User: Which surface of the Staphylococcus epidermidis UPF0223 protein SERP0684 does this 85-residue minibinder cover?

Target: MEYQYPLDLDWTNDEMMKVIHFFNKIENYYEASVKGDEVLNAYKNFKHIVPGKADEKQIFKEFENKSGYNSYKVVQEIKKNPNQTLFSKDFD

Starting binder: SLRVKLRIYLSEDPKLAESEKAYLEELFGLYRAPVEFEPVSRNGGLRATVTVAEENLEVVINMIKNPSSEMEVEVAEVIEEDENQ

Backbone model:
């Protein structure tokens, strides 16, 4: 599987790595499991780089086109379950 | 789809090479692209070898060379792979 990420070349290297890191957490949810606090922390860093909802929606769409993973659904699931530590696609 | 094998020559300054190695390990760890390091000179010059998807080539080279890194990058091989049906 080739991993590809929707990156903007106007971002600094640190910003690009934080965006990739967030999508790595989404990948972990679908491919194995992930700690909810790790996703929310990575999402916070992502939002500092992409604060607008419209830009976030477009980037999440581009990532879903490449990977098949729904980042919005994962973030919302974790926010709705603050007492749960470990998350995976096998959790409905 | 095409995959590209890169050779990356790290700085000869040991302090820079140490930080460059750590950076490359982080970068390619995020891509799940195994990166291998080997010495290329008596005085500790390092070469990294990694294979990336062609679609990632521009971004990866940018992240290696910007801002004005002392690392040098060359294409060692282009690998053509059949697409899975």
């Amino acid at each position: 599987m080739e991993y590809q990420y929707p990156l903007d070349l106007d971002w600094t290297n640190d910003e690009m790595m934080k965006v990739i890191h967030f999508f790595n957490k989404i990948e972990n949810y679908y491919e194995a499991s992930v700690k909810g606090d790790e996703v929310l922390n990575a999402y916070k860093n992502f939002k500092h780089i992409v604060p607008g909802k419209a830009d976030e929606k477009q980037i999440f769409k581009e990532f879903e086109n490449k990977s098949g993973y729904n980042s919005y659904k994962v973030v919302q699931e974790i926010k709705k379950n603050p007492n749960q530590t470990l998350f995976s696609k096998d959790f409905d | 789809s095409l995959r590209v094998k890169l050779r990356i020559y790290l700085s000869e300054d040991p302090k820079l090479a140490e930080s460059e190695k750590a950076y490359l390990e982080e970068l390619f760890g995020l891509y799940r692209a195994p990166v291998e390091f080997e010495p290329v000179s008596r005085n500790g010059g390092l070469r990294a070898t990694v294979t990336v998807a062609e679609e990632n080539l521009e971004v990866v080279i940018n992240m290696i060379k910007n801002p004005s890194s002392e690392m040098e990058v060359e294409v060692a091989e282009v690998i053509e792979e059949d697409e899975n049906q």

Reply: It covers the target's N-terminal loop, from Met1 to Leu9, and a helical face from Asn13 to Glu31, with hydrophobic Met16, Met17 and Ile20 lying between polar ends. Every structure and every change in binding described here is computed, not measured. Each step makes substitutions in the template, meaning the best binder so far.

User: Rate Lys21→Arg with Tyr23→Phe as a modification to the starting binder.

Reply: Both sit in the binder's first helix. Lys21 has no steady target contact, while Tyr23 hydrogen-bonds to target Asn13 and rests against Met17. The pair is predicted to be very harmful. Arg21 makes no lasting contact either, and Phe23 only grazes Asn13. Losing the hydroxyl may contribute, but this step cannot separate the two substitutions.

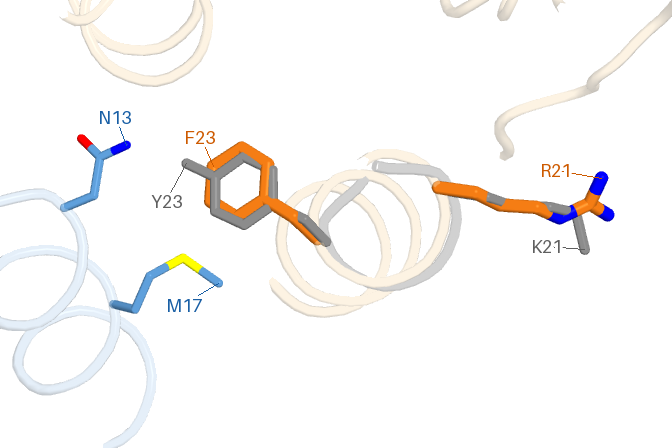
Tyr23→Phe and Lys21→Arg with target Asn13 and Met17, showing old side chains in gray, new ones in orange and target residues in blue. The close-ups each come from a single predicted structure, whose polar contacts are dashed; some don't hold up in repeat predictions, and the text doesn't count them.

User: Does Tyr23→Phe alone bind less or more avidly than the template?

Reply: This isolates the tyrosine that meets target Asn13 and Met17. The prediction is probably less avidly. Phenylalanine cannot form the side-chain hydrogen bond and only brushes both residues, so in this setting nothing seems to repay the loss.

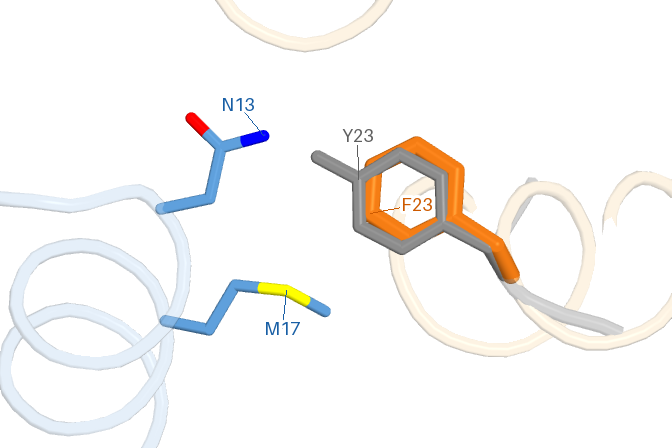
Tyr23→Phe beside target Asn13 and Met17.

User: True or false: Tyr23→Ile, Leu30→Tyr and Asn56→Val together would boost affinity.

Reply: Besides Tyr23, this changes first-helix Leu30, which lies against target Met17, Ile20 and His21, and second-helix Asn56, which hydrogen-bonds to the backbone of target Tyr3. False; predicted affinity falls sharply. The binder cannot be placed reliably, so no contacts show which substitution is responsible.

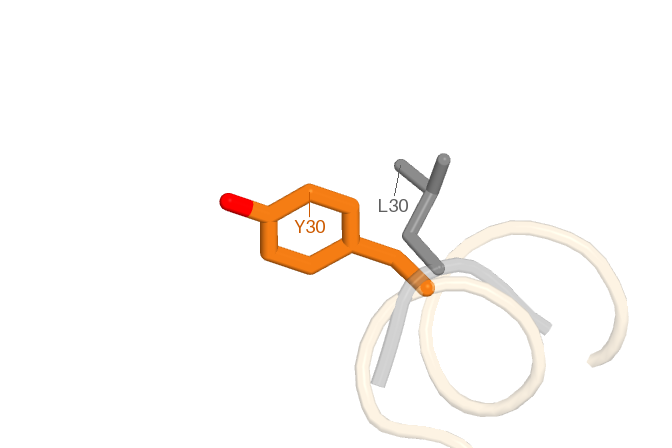
Leu30→Tyr, with the old binder laid onto the new pose and no target residue near enough to draw.

User: Do Tyr31→Phe, Glu55→Val and Ile64→Val make this a weaker binder?

Reply: Tyr31, in the first helix, contacts target Tyr5 and Ile20. In the second, Glu55 meets target Gln4, and Ile64 has no steady partner. Yes, a weaker binder is predicted. Phe31 keeps both contacts, Val55 shifts to target Glu2, and Val64 stays off the interface. Binder Asn56 also trades its bond to target Tyr3 for bonds to Gln4. That rearrangement may be costly, but no single substitution can be blamed.

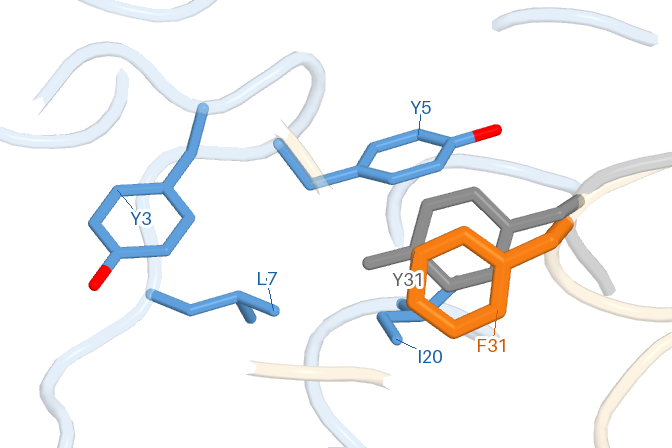
Tyr31→Phe among target Tyr3, Tyr5, Leu7 and Ile20.

User: Is binding preserved with Glu55→Val alone?

Reply: Glu55 leans on Gln4 in the target's loop. Predicted binding is preserved and improved, and this variant becomes the template. Val55 keeps the same partner, so the contacts offer no clear explanation. The result does suggest that the previous loss involves Phe31, Val64 or the combination.

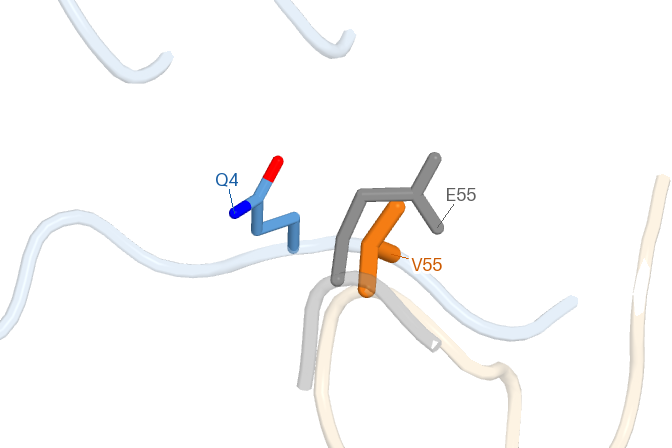
Glu55→Val beside target Gln4.

User: If the binder carried Glu26→Met, Met63→Leu and Asn66→Met, would binding get stronger?

Reply: First-helix Glu26 touches target Met17. In the second helix, Met63 spans target Asn13, Met16 and Met17, and both its backbone and Asn66 hydrogen-bond to that asparagine. No, binding is expected to weaken greatly. No dependable pose emerges. Disturbing several contacts around one patch may be too much, though the individual effects are unknown.

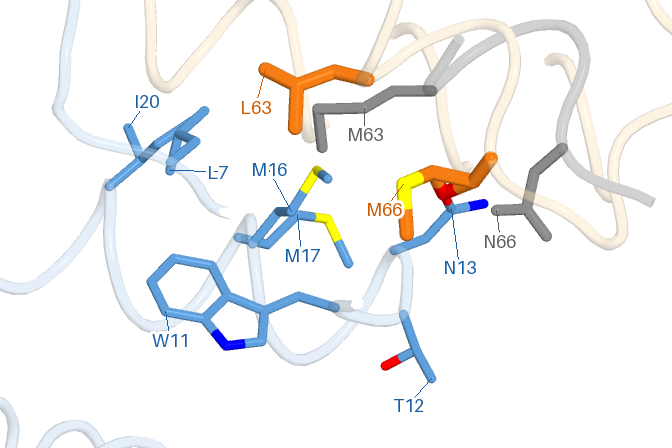
Met63→Leu and Asn66→Met with target Leu7, Trp11, Thr12, Asn13, Met16, Met17 and Ile20.

User: Rate Tyr23→Phe combined with Val59→Ile.

Reply: Tyr23 still bonds to target Asn13, while second-helix Val59 scarcely reaches target Leu7, Leu9 and Met16. Beneficial, according to the prediction, and both substitutions enter the template. Ile59 now sits against all three hydrophobic residues, and Phe23 against target Asn13 and Met17, although binder Arg32 loses some contacts. Isoleucine's extra carbon plausibly fills a gap. Since Phe23 alone is probably unfavorable, Ile59 is the likelier contributor, but it is not tested separately.

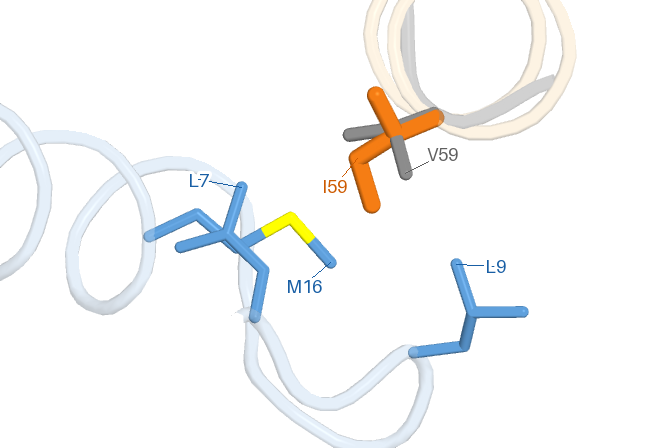
Val59→Ile with target Leu7, Leu9 and Met16.

User: Does the Asn62→His variant bind less or more avidly than the template?

Reply: Asn62, in the second helix, rests on target Leu9. About equally avidly, as modelled, so the template stays. His62 reaches target Met16 as well, but binder Leu30 and Arg32 lose hydrogen bonds, perhaps offsetting the broader contact.

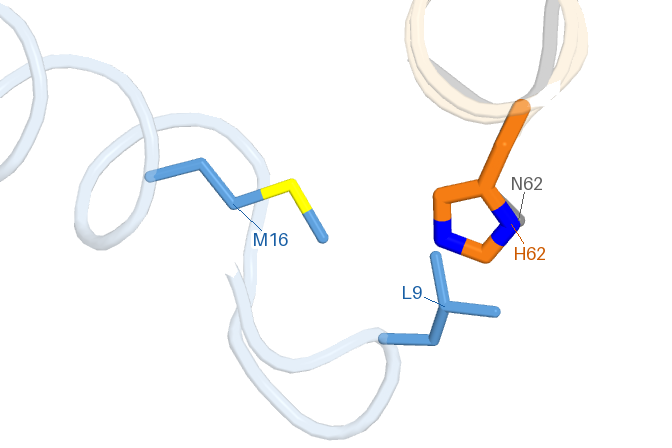
Asn62→His beside target Leu9 and Met16.

User: True or false: Glu58→Pro, Val60→Ile and Asn62→His would boost affinity.

Reply: All lie in the second helix, where Glu58 skims target Leu9, Asn62 rests on it, and Val60 has no steady target contact. True, computed affinity rises slightly, and all three are carried forward. His62 keeps the Leu9 contact, while Pro58 and Ile60 make none that persists. Proline near a helix's beginning might steady its shape, but the contacts do not explain the gain.

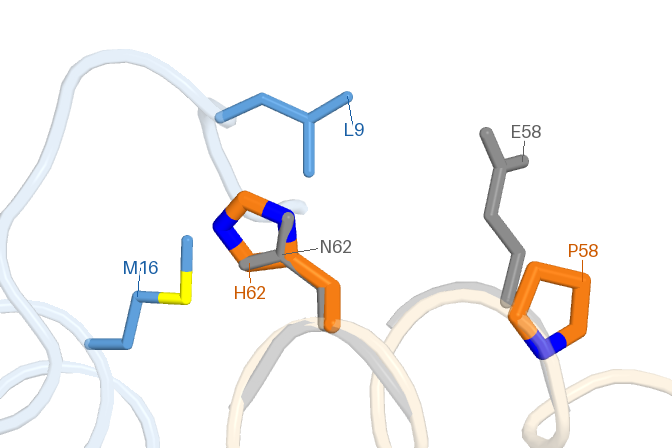
Asn62→His and Glu58→Pro with target Leu9 and Met16.

User: Does Arg32→Leu make this a weaker binder?

Reply: Arg32, in a binder loop, touches target Tyr3, forms a salt bridge with Glu27 and hydrogen-bonds to Asn28. Yes, it is predicted to be weaker. Leu32 finds no stable partner, and hydrogen bonds to the target's N-terminal loop also disappear. This acidic, polar end of the target helix probably needs the charge and hydrogen-bond donors that leucine lacks.

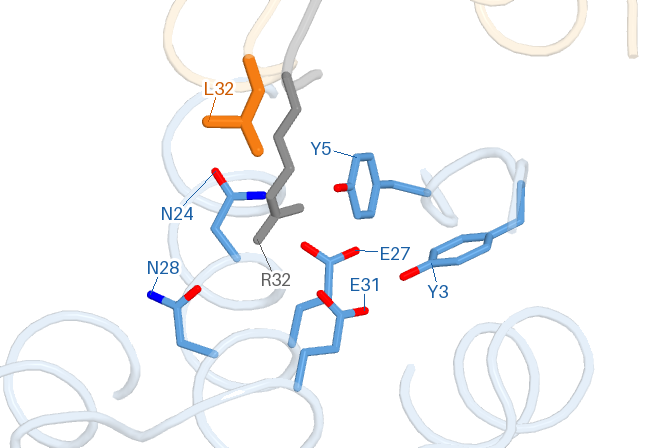
Arg32→Leu with target Tyr3, Tyr5, Asn24, Glu27, Asn28 and Glu31.

User: Is binding preserved in the Asn66→Ile variant?

Reply: In this template, second-helix Asn66 only brushes target Asn13. No, predicted binding is reduced. Ile66 touches it just as lightly, while binder Val55 and Asn56 lose their contacts with target Gln4 and Tyr3. A branched hydrophobic residue may suit this polar edge poorly, though the local contacts reveal little.

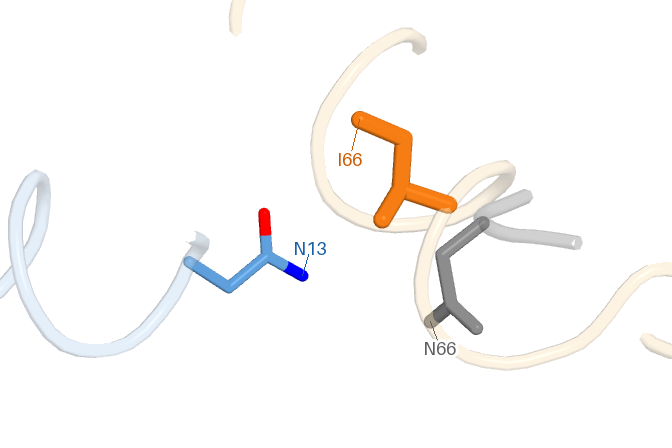
Asn66→Ile beside target Asn13.

User: If the binder carried Glu18→Ala and His62→Leu, would binding get stronger?

Reply: First-helix Glu18 has no steady target contact, and His62 lies against target Leu9. No, it is expected to weaken instead. Ala18 remains off the interface, Leu62 only grazes target Leu9 and Met16, and contacts along the target's loop shift. Leucine may fit less well than the flat histidine ring, but an effect of Ala18 cannot be excluded.

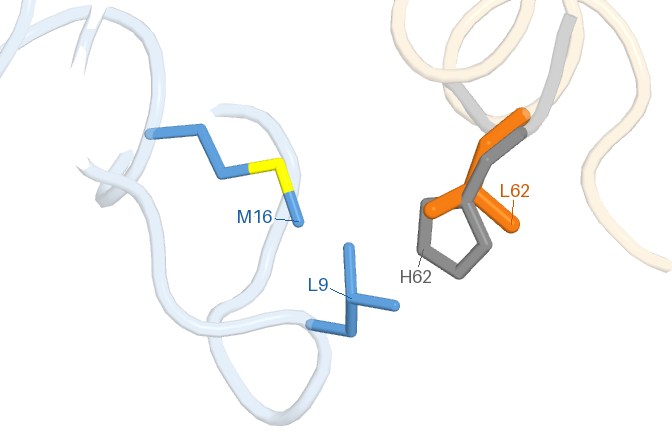
His62→Leu with target Leu9 and Met16.

User: Rate Pro67→Gln as a modification.

Reply: Pro67, in the second helix, makes no lasting contact with the target. Slightly beneficial in the prediction, so Gln67 joins the template. It just reaches target Asn13, while farther away binder Tyr31, Ala53 and Asn56 gain contacts with target Glu2. Replacing proline restores a backbone amide hydrogen and may let the helix settle differently, so the benefit could be indirect.

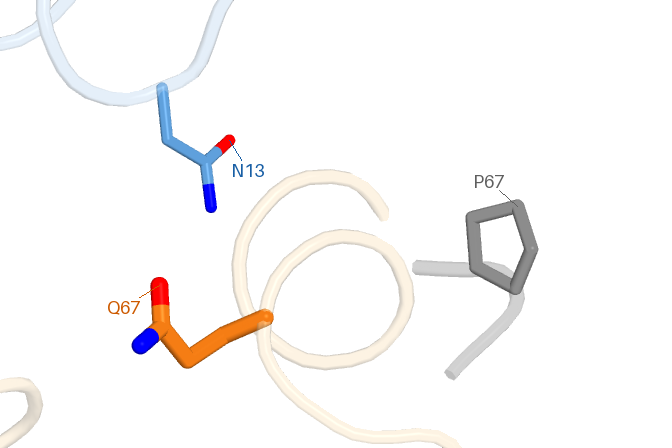
Pro67→Gln near target Asn13, with the old binder laid onto the new pose.

User: Does the Val55→Glu variant bind less or more avidly than the template?

Reply: Val55 rests on target Gln4, and this restores the starting residue. About equally avidly, by prediction, so Val55 stays. Glu55 holds the same contact. Valine's earlier advantage therefore seems to depend on the surrounding design, which argues against a fixed need for a hydrophobic side chain here.

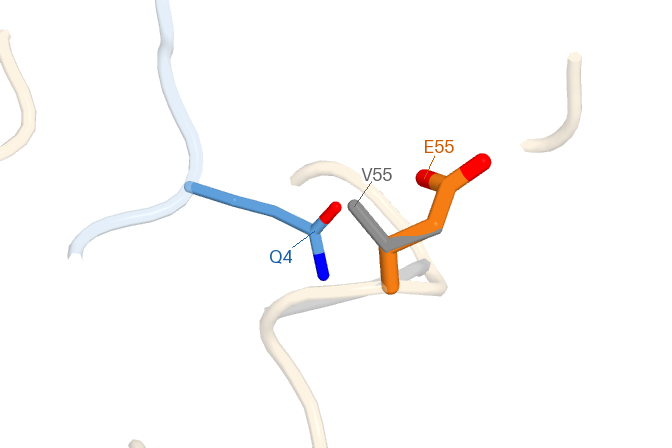
Val55→Glu beside target Gln4.

User: True or false: Leu30→Met would boost affinity.

Reply: Leu30 covers target Met17, Ile20 and His21, and its backbone bonds to Asn24. False; computed affinity stays about level, and the template is unchanged. Met30 keeps those contacts and adds a backbone hydrogen bond to target Tyr5. The two side chains are similar in size and both hydrophobic, which probably makes them interchangeable here.

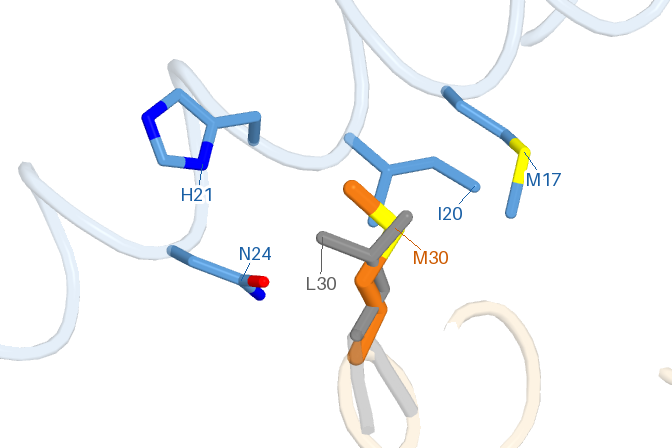
Leu30→Met with target Met17, Ile20, His21 and Asn24.

User: Do Leu30→Trp, Arg32→Ile and Met63→Tyr make this a weaker binder?

Reply: Leu30 and Met63 cover the hydrophobic middle of the target helix, while Arg32 pairs with target Glu27 and Glu31 and bonds to Asn28. Yes, far weaker in the prediction. The placement is too uncertain to read contacts from. Bulky rings may crowd the interface, and isoleucine cannot form salt bridges, but their shares of the loss are unresolved.

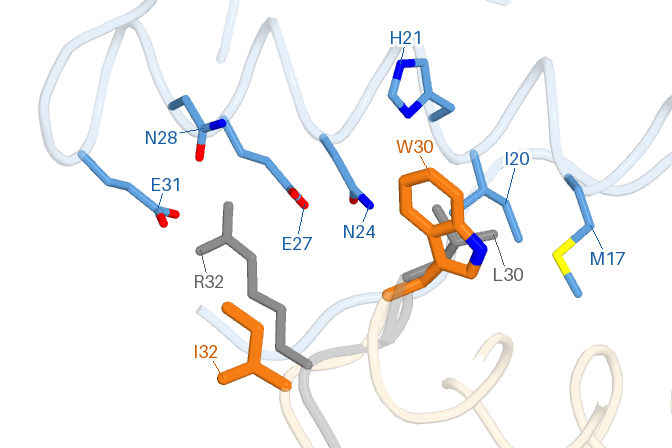
Leu30→Trp and Arg32→Ile with target Met17, Ile20, His21, Asn24, Glu27, Asn28 and Glu31.

User: Is binding preserved with Glu26→Val, Ala53→Lys and Asn56→Leu?

Reply: Glu26 touches target Met17. Ala53, in the third strand, bonds through its backbone to target Glu2, and Asn56 bonds to target Glu2 and the Tyr3 backbone. No, modelled binding is reduced. Val26 keeps its contact, but Lys53 moves to target Met1 and Leu56 to target Gln4, without those hydrogen bonds. Their loss is a plausible cause, though no substitution is isolated.

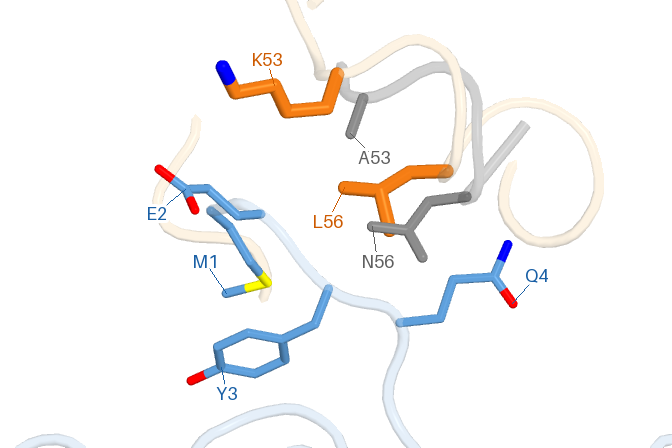
Asn56→Leu and Ala53→Lys with target Met1, Glu2, Tyr3 and Gln4.

User: If the binder carried Tyr31→Leu, Val55→Pro and Asn66→Arg, would binding get stronger?

Reply: Tyr31 contacts target Glu2, Tyr5 and Ile20, Val55 meets target Gln4, and Asn66 hydrogen-bonds to target Asn13. No, it is predicted to weaken. Leu31 loses the Glu2 contact, Pro55 adds a backbone bond to Gln4, and Arg66 bonds instead to the backbone of target Trp11. Binder Phe23, Leu30 and Arg32 each lose a contact, suggesting that the combination sits less well along the target helix.

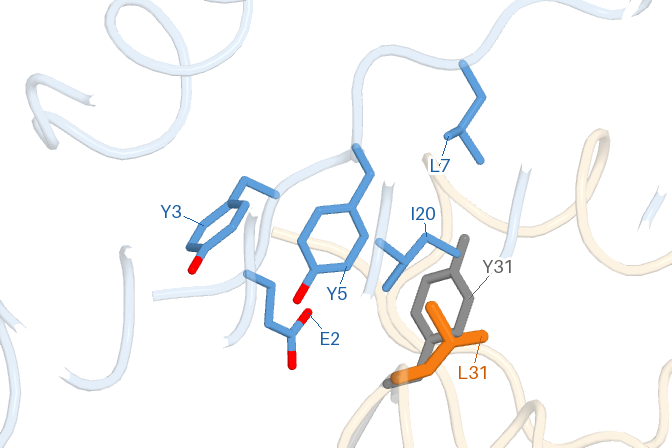
Tyr31→Leu among target Glu2, Tyr3, Tyr5, Leu7 and Ile20.

User: Which design ranks best overall?

Reply: The template carrying Tyr23→Phe, Glu55→Val, Glu58→Pro, Val59→Ile, Val60→Ile, Asn62→His and Pro67→Gln. It is predicted to bind far better than the start, with a confidently modelled interface.

Its sequence: SLRVKLRIYLSEDPKLAESEKAFLEELFGLYRAPVEFEPVSRNGGLRATVTVAEVNLPIIIHMIKNQSSEMEVEVAEVIEEDENQ

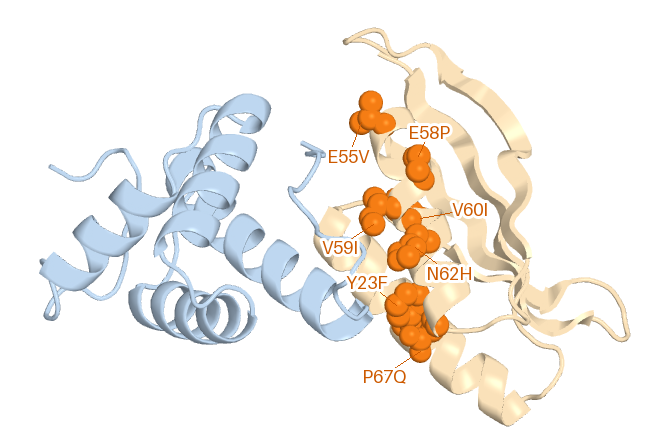
The whole final complex, with the target pale blue, the binder pale orange and side chains that differ from the start as orange spheres.

User: What does this target want from a binder?

Reply: The predictions favor medium-sized hydrophobic side chains at the center: leucine or methionine at binder position 30 over target Met17, Ile20 and His21, Met63 over target Met16 and Met17, and Ile59 against target Leu7 and Met16. Binder Phe23 is supported only alongside Ile59. Binder Tyr31 covers target Tyr5 and Ile20, and histidine or asparagine serves at position 62 beside target Leu9.

Around that center they favor polar partners: Arg32 for target Glu27, Asn28 and Glu31, Asn66 for target Asn13, and Asn56 with the Ala53 backbone for the target's N-terminal loop. Valine at binder position 55 helps in one setting and is neutral in another, and glutamine is slightly preferred to proline at 67.

They argue against hydrophobic replacements for binder Arg32 and Asn66. With less certainty, because the evidence comes from combined substitutions, they also disfavor hydrophobic residues at binder position 56 and large aromatic rings at 30 and 63.